Client: My target is a DUF559 domain-containing protein, and the site is a mostly helical surface with a short stretch of strand.

Target sequence: MTCLECKKELSYIDHKNAIDAFGVELCAKHQVRLNRLIIKNNTPKEAIQLYYGLKERGLTPMLEWWDGKKSIDIAISRVKLNIEIDTEYHMLTHEQAINDLEEAMHSFKNGFTTIRIPNDLIKHHFTETINNILGIVEGLNANIKKI

Starting minibinder: MTEEERAYEREKKELMRQIEEAKKAGNQRAIALEGMFKISERARNYKVTGVSLEVVRLLIKYIKELLSE

Here is the predicted structure of the unmutated complex.
Amino acid sequence: MTCLECKKELSYIDHKNAIDAFGVELCAKHQVRLNRLIIKNNTPKEAIQLYYGLKERGLTPMLEWWDGKKSIDIAISRVKLNIEIDTEYHMLTHEQAINDLEEAMHSFKNGFTTIRIPNDLIKHHFTETINNILGIVEGLNANIKKI
Amino acid sequence: MTEEERAYEREKKELMRQIEEAKKAGNQRAIALEGMFKISERARNYKVTGVSLEVVRLLIKYIKELLSE
């Protein structure tokens, strides 16, 4: 049991507290640092889990990025990719799903890519979801340069 | 299979053809657009609340418009 940030070996208590609070393995120091970042944003565990999954794949995601108007759950600014994790409340209506899609497509026309990912995909189909995101990043990165 | 499901399968087949043509023509946006579609299709296939067949069909329409630009 080691911290995802610093590889420090975890006590039983630190491991339990990290899993209960975030769903990932962090030492006490990095738990405190993460809390400072996510407090008041009510960041879902699924966003934290996705953030560390993307870091493990060699990407440079930013958690709870302030874009000047709102906090973005996960941003990969190099490729202008924003990722929002939809909670169960957000997915309760068909109308809300259509509005979210239209917003995402408008963003894409303006050179930014915003994708909304239902938290069920993180909970139950994590690896597939990570692989899809990697494909999107690859396509966006190739648009910047081709080497 | 319902009429809506048959229409979806035809629309998906045409979308995949257009994406492959765009990739061959060097349109790098096609890779990102394909990724967006696949995420939405997976969510619908796993019956995620709020992601209906109608929503995914609308996404296909918008992606086809973007590929035409």
């Amino acid at each position: 049991m080691t911290c995802l940030e610093c590889k420090k070996e975890l006590s039983y208590i630190d491991h339990k507290n990290a899993i209960d609070a975030f769903g990932v393995e962090l030492c006490a120091k990095h738990q405190v640092r993460l809390n400072r970042l996510i407090i008041k944003n009510n960041t879902p565990k699924e966003a934290i889990q996705l953030y560390y999954g993307l870091k493990e794949r060699g990407l440079t995601p930013m958690l709870e990025w302030w874009d000047g108007k709102k906090s973005i759950d996960i941003a990969i600014s190099r490729v202008k990719l924003n990722i929002e994790i939809d909670t169960e409340y957000h997915m309760l209506t068909h109308e809300q799903a259509i509005n979210d899609l239209e917003e995402a497509m408008h963003s894409f026309k303006n050179g930014f890519t915003t994708i909304r990912i239902p938290n069920d995909l993180i909970k139950h189909h994590f690896t597939e979801t990570i692989n899809n995101i990697l494909g999107i990043v690859e396509g966006l990165n190739a648009n910047i340069k081709k080497i | 299979m319902t009429e809506e499901e048959r229409a979806y399968e035809r629309e998906k087949k045409e979308l995949m053809r257009q994406i492959e043509e765009a990739k061959k023509a060097g349109n790098q946006r096609a890779i990102a657009l394909e990724g967006m579609f696949k995420i939405s299709e997976r969510a619908r296939n796993y019956k995620v609340t709020g992601v209906s067949l109608e929503v995914v069909r609308l996404l296909i329409k918008y992606i086809k418009e973007l590929l035409s630009e």

Consultant: The binder meets that site mainly through helices 2 and 3. Its residues run from 1 to 69, so every higher number here belongs to the target. All structures and changes in binding are computed predictions, unconfirmed by measurement.

Client: What happens with M36->L and L59->A?

Consultant: The modelled interface deteriorates. In the parent, meaning the best design so far, M36 rests against target F108 and I115, and L59 against L101. Shortening both may leave hydrophobic gaps, but the mutant cannot be placed reliably, so its contacts are unknown.

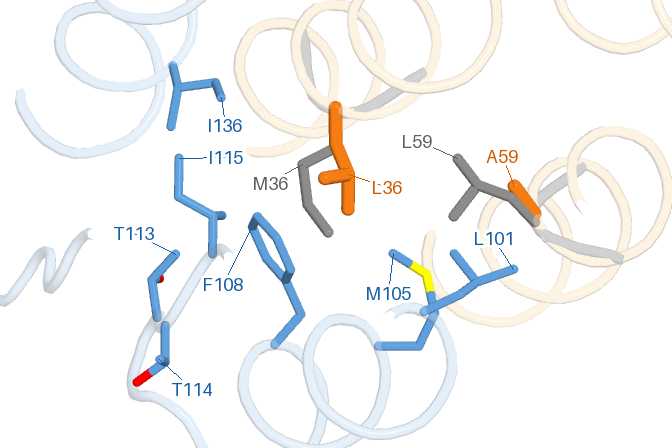
M36->L and L59->A near target L101, F108 and I115, with old side chains gray, new ones orange and target residues blue. The close-ups each come from a single predicted structure, whose polar contacts are dashed; the description keeps to bonds found in a majority of the models.

Client: And A43->I?

Consultant: The modelled interface is essentially unchanged. Alanine only grazes target P118 and L121, while isoleucine packs against both and Y89. Losses elsewhere, including the hydrogen bond from R42 to target N132, may offset that gain. The starting design remains the parent.

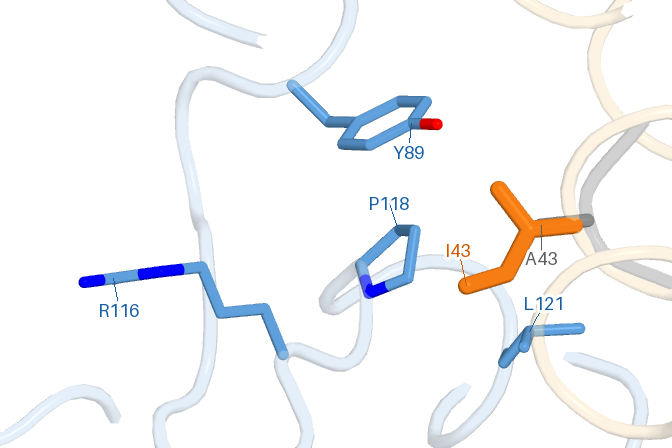
A43->I beside target Y89, P118 and L121.

Client: What about L59->M?

Consultant: The modelled interface improves, and this mutant becomes the parent. Both side chains reach target L101 from helix 3. Flexible, unbranched methionine may fit more comfortably, though no new contact explains the gain.

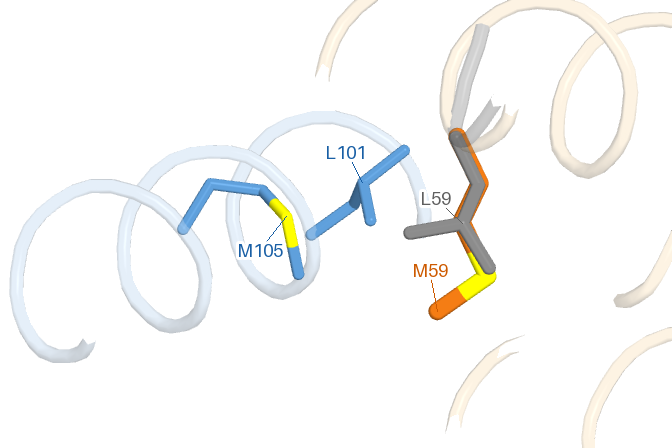
L59->M beside target L101 and M105.

Client: How about A43->I with K47->F?

Consultant: The modelled interface improves greatly, and both mutations carry forward. On helix 2, K47 has no stable partner, whereas F47 lies against target Y89, P118 and D120. I43 adds Y89, and neighbouring Y46 gains D120, L121 and H124. Aromatic rings suit tyrosine and proline surfaces, and A43->I alone makes little difference in the starting design, so I suspect F47 matters more, perhaps helped by I43.

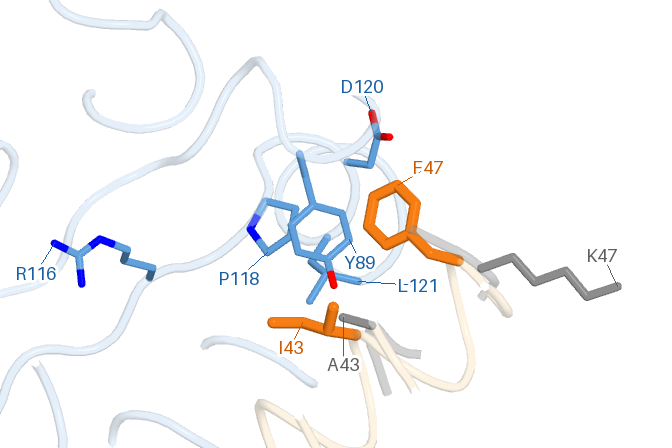
A43->I and K47->F near target Y89, P118 and D120.

Client: What does A32->Q do?

Consultant: The modelled interface deteriorates sharply, leaving no dependable binding arrangement. A32, on helix 2, nestles against target F108, G139 and L140. That hydrophobic space probably cannot accommodate a longer, polar glutamine.

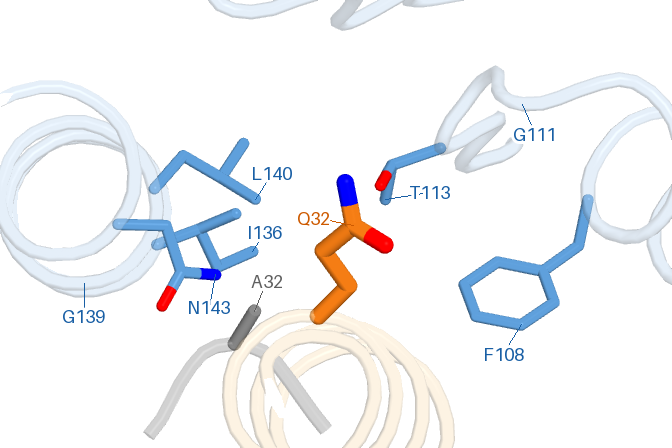
A32->Q among target F108, G139 and L140.

Client: And Q28->I with M36->L?

Consultant: Here the modelled interface deteriorates greatly. Loop residue 28 trades target N143 for A142, while residue 36 keeps F108 but trades T113 for I136. Helix 3 also loses touch with I98. Both mutants containing L36 fare poorly, hinting that branching fits badly there, but neither isolates it.

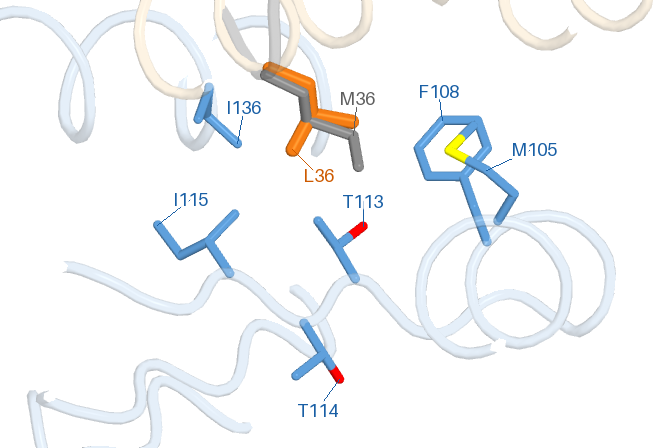
M36->L near target F108, T113 and I136.

Client: What comes of I63->W and L66->E?

Consultant: The modelled interface deteriorates severely, and the binder's placement becomes uncertain. In the parent, I63 just brushes target M105, and L66 covers F108 and K109. Tryptophan may crowd the surface, or glutamate may be a poor cover for the aromatic ring despite the nearby lysine.

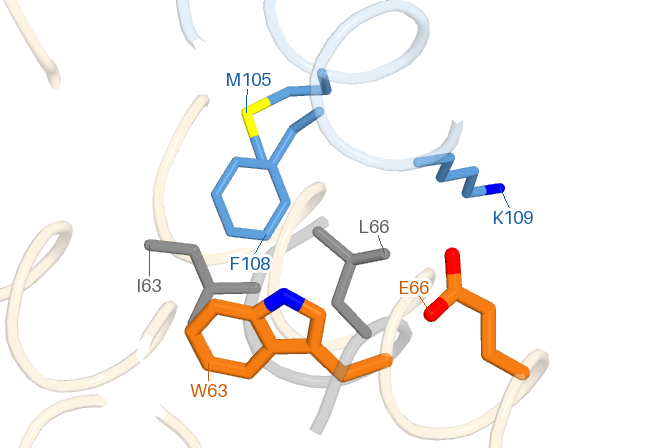
I63->W and L66->E laid onto the parent's pose, near target M105, F108 and K109.

Client: What about G35->V with K38->L?

Consultant: The modelled interface deteriorates markedly, with no trustworthy pose to inspect. The parent's G35 and K38 only skim target I136 and N132, respectively. A light contact need not mean spare room: glycine may let helix 2 approach closely, although losing the lysine could also matter.

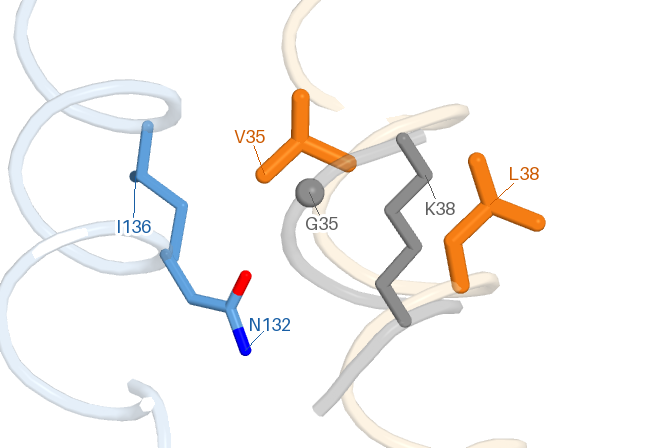
G35->V and K38->L beside target N132 and I136.

Client: And R29->Q with L58->F?

Consultant: With this pair, the modelled interface deteriorates. Residue 29 still touches target F108. F58 keeps I98 and L101 and adds E102, but binder Y62 loses L101. The larger ring may disturb its neighbour, though removing arginine's charge is another possible cause.

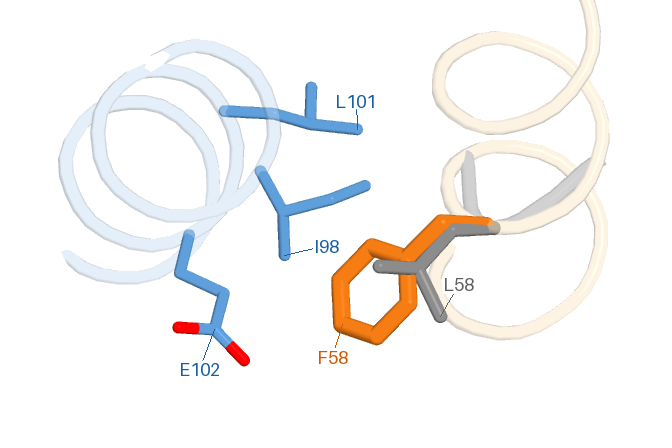
L58->F near target I98, L101 and E102.

Client: How does I39->F fare?

Consultant: The modelled interface deteriorates. Phenylalanine retains target I117 and N132 and adds I115 and T129. Nearby, R42 gains a salt bridge to E128 but loses its hydrogen bond to N132, and Y46 loses H124. The extra bulk seems to unsettle helix 2, outweighing the added contacts.

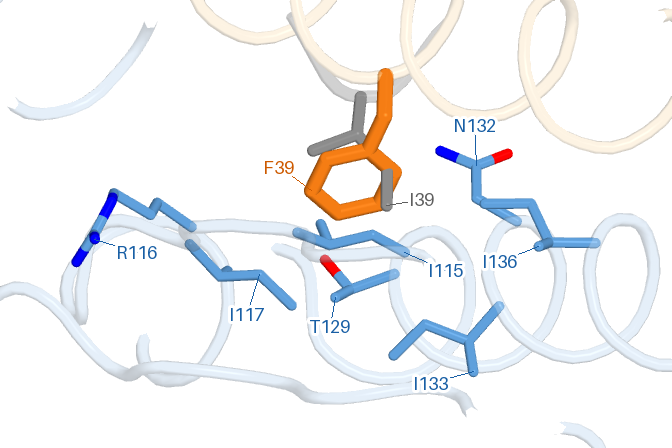
I39->F among target I115, I117, T129 and N132.

Client: What follows from F47->N and V51->R?

Consultant: The modelled interface deteriorates steeply. N47 holds none of the ring's contacts with target Y89, P118 and D120. V51 sits against H94, whereas R51 merely grazes A97 and R116, whose like charge may repel it. Both mutations give up nonpolar packing, so either could be responsible.

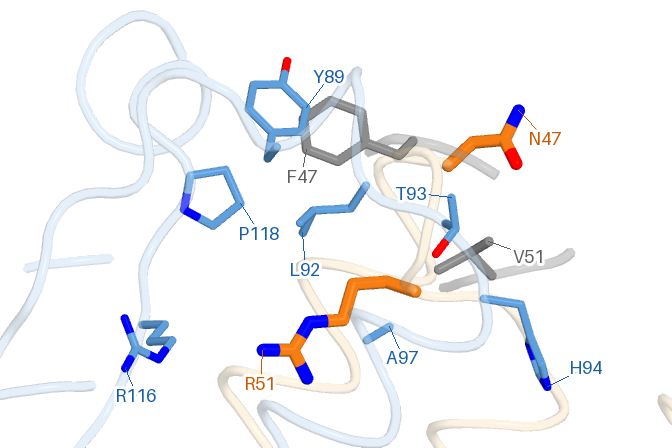
F47->N and V51->R near target Y89, H94, R116 and P118.

Client: And V55->E with L66->M?

Consultant: The modelled interface deteriorates greatly. E55 keeps valine's contact with target A97 and adds I98, while binder E54 loses I98. M66 retains F108 and K109. Placing a carboxylate against nonpolar side chains is a plausible cost, but it cannot be separated from the methionine's effect.

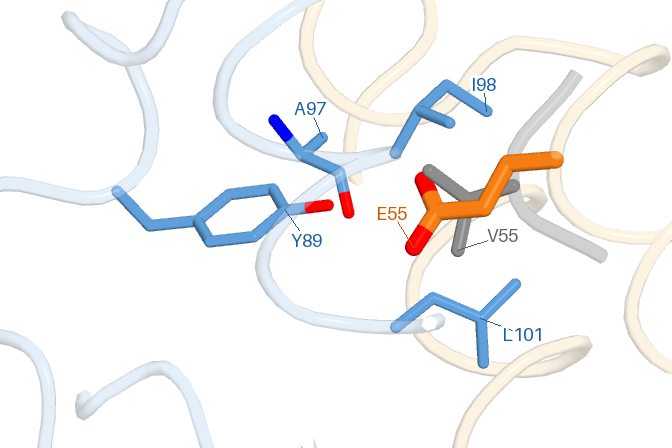
V55->E beside target A97, I98 and L101.

Client: What about F47->V alone?

Consultant: The modelled interface deteriorates sharply. Valine touches target Y89 and L121 but loses P118 and D120, and binder I43 and Y46 shed contacts too. This single mutation suggests that hydrophobicity is insufficient at 47, and that the ring's size and flat face matter.

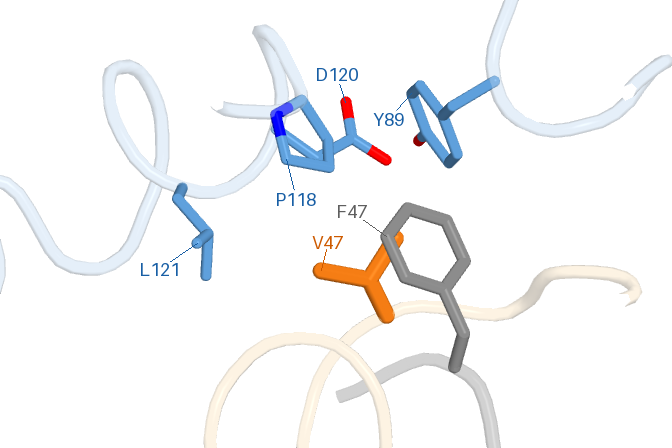
F47->V near target Y89, P118, D120 and L121.

Client: What happens with I31->K and L66->I?

Consultant: The modelled interface improves, making this mutant the parent. I31 touches only target G139, while K31 also reaches G135 and forms a salt bridge with E138. I66 keeps leucine's partners, F108 and K109, and R42 gains H125. The charge pair is an appealing explanation, but neither mutation appears alone.

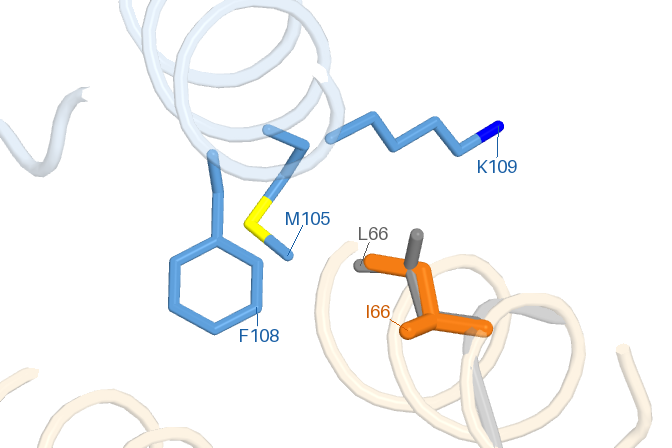
L66->I beside target M105, F108 and K109.

Client: And R42->K with E54->Y?

Consultant: The modelled interface deteriorates. K42 forms a salt bridge with target E128 but gives up arginine's contacts with L121 and H125 and its hydrogen bond to N132. Y54 still touches H94 and I98, without glutamate's hydrogen bond to H94. Either lost bond could contribute, as could losing arginine's broad, flat tip.

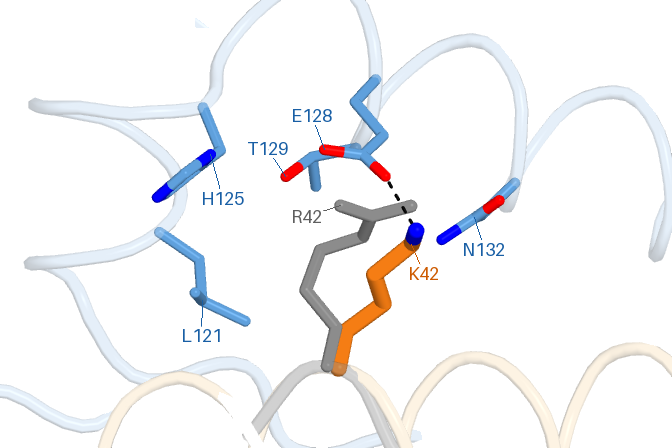
R42->K near target L121, H125, E128 and N132.

Client: How about L33->M with F47->E?

Consultant: The modelled interface deteriorates by a wide margin. M33 touches target F108 as leucine does, but E47 finds no lasting partner. Losing the ring, with possible repulsion from target D120, fits the other replacements of F47, although M33 may contribute.

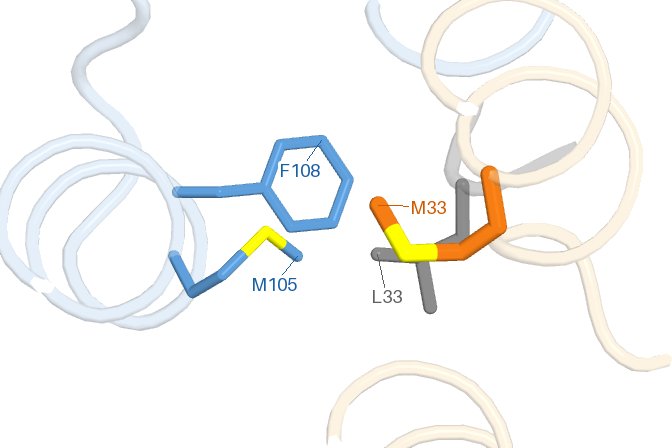
L33->M beside target M105 and F108.

Client: And I43->T with Y46->E?

Consultant: The modelled interface holds about level, so the parent stays. T43 keeps target P118 but loses Y89. E46 surrenders tyrosine's contacts with D120, L121 and H124, yet hydrogen-bonds to H125. That bond and new contacts from binder Q28, A32 and K38 may compensate.

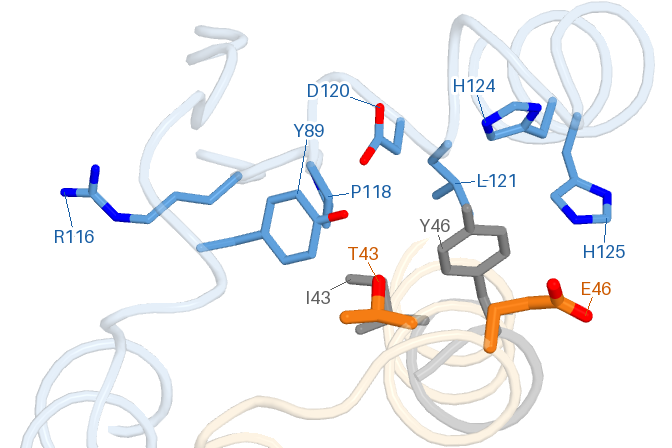
I43->T and Y46->E near target Y89, P118, H124 and H125.

Client: Which design is best overall?

Consultant: The one carrying I31->K, A43->I, K47->F, L59->M and L66->I. Its modelled interface improves greatly over the start, and its pose is predicted with confidence.

Final sequence: MTEEERAYEREKKELMRQIEEAKKAGNQRAKALEGMFKISERIRNYFVTGVSLEVVRLMIKYIKEILSE

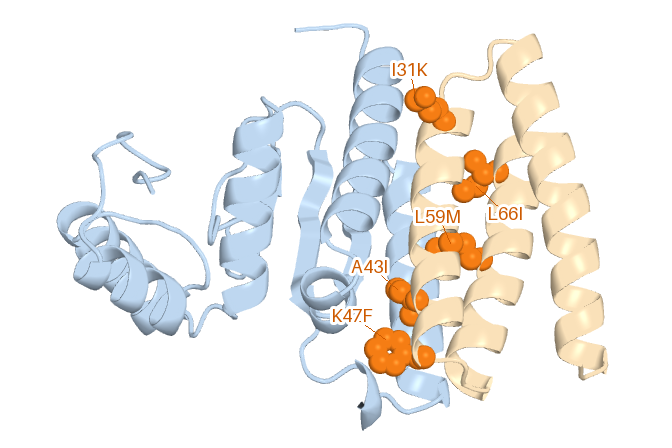
The final complex, with the target pale blue, the binder pale orange and side chains that differ from the start as orange spheres.

Client: So what does this target want from a binder?

Consultant: On helix 2, the predictions favor an aromatic ring at 47 against target Y89 and P118, a small alanine at 32 beside F108 and L140, and isoleucine over phenylalanine at 39. On helix 3, they favor methionine at 59 against L101.

Evidence from paired mutations is less certain. It supports keeping G35 and M36, with moderately sized nonpolar residues at 51, 55, 58 and 66 along the target's surface from H94 to K109. It also supports matched polar partners: binder K31 with E138, R42 with N132, and E54 with H94. Positions 43 and 46 appear more tolerant.

The predictions argue against losing the ring at 47, adding bulk where helix 2 approaches closely, and putting charges against hydrophobic patches. A side chain that touches more of the target can still lower predicted binding, so check what its neighbours lose.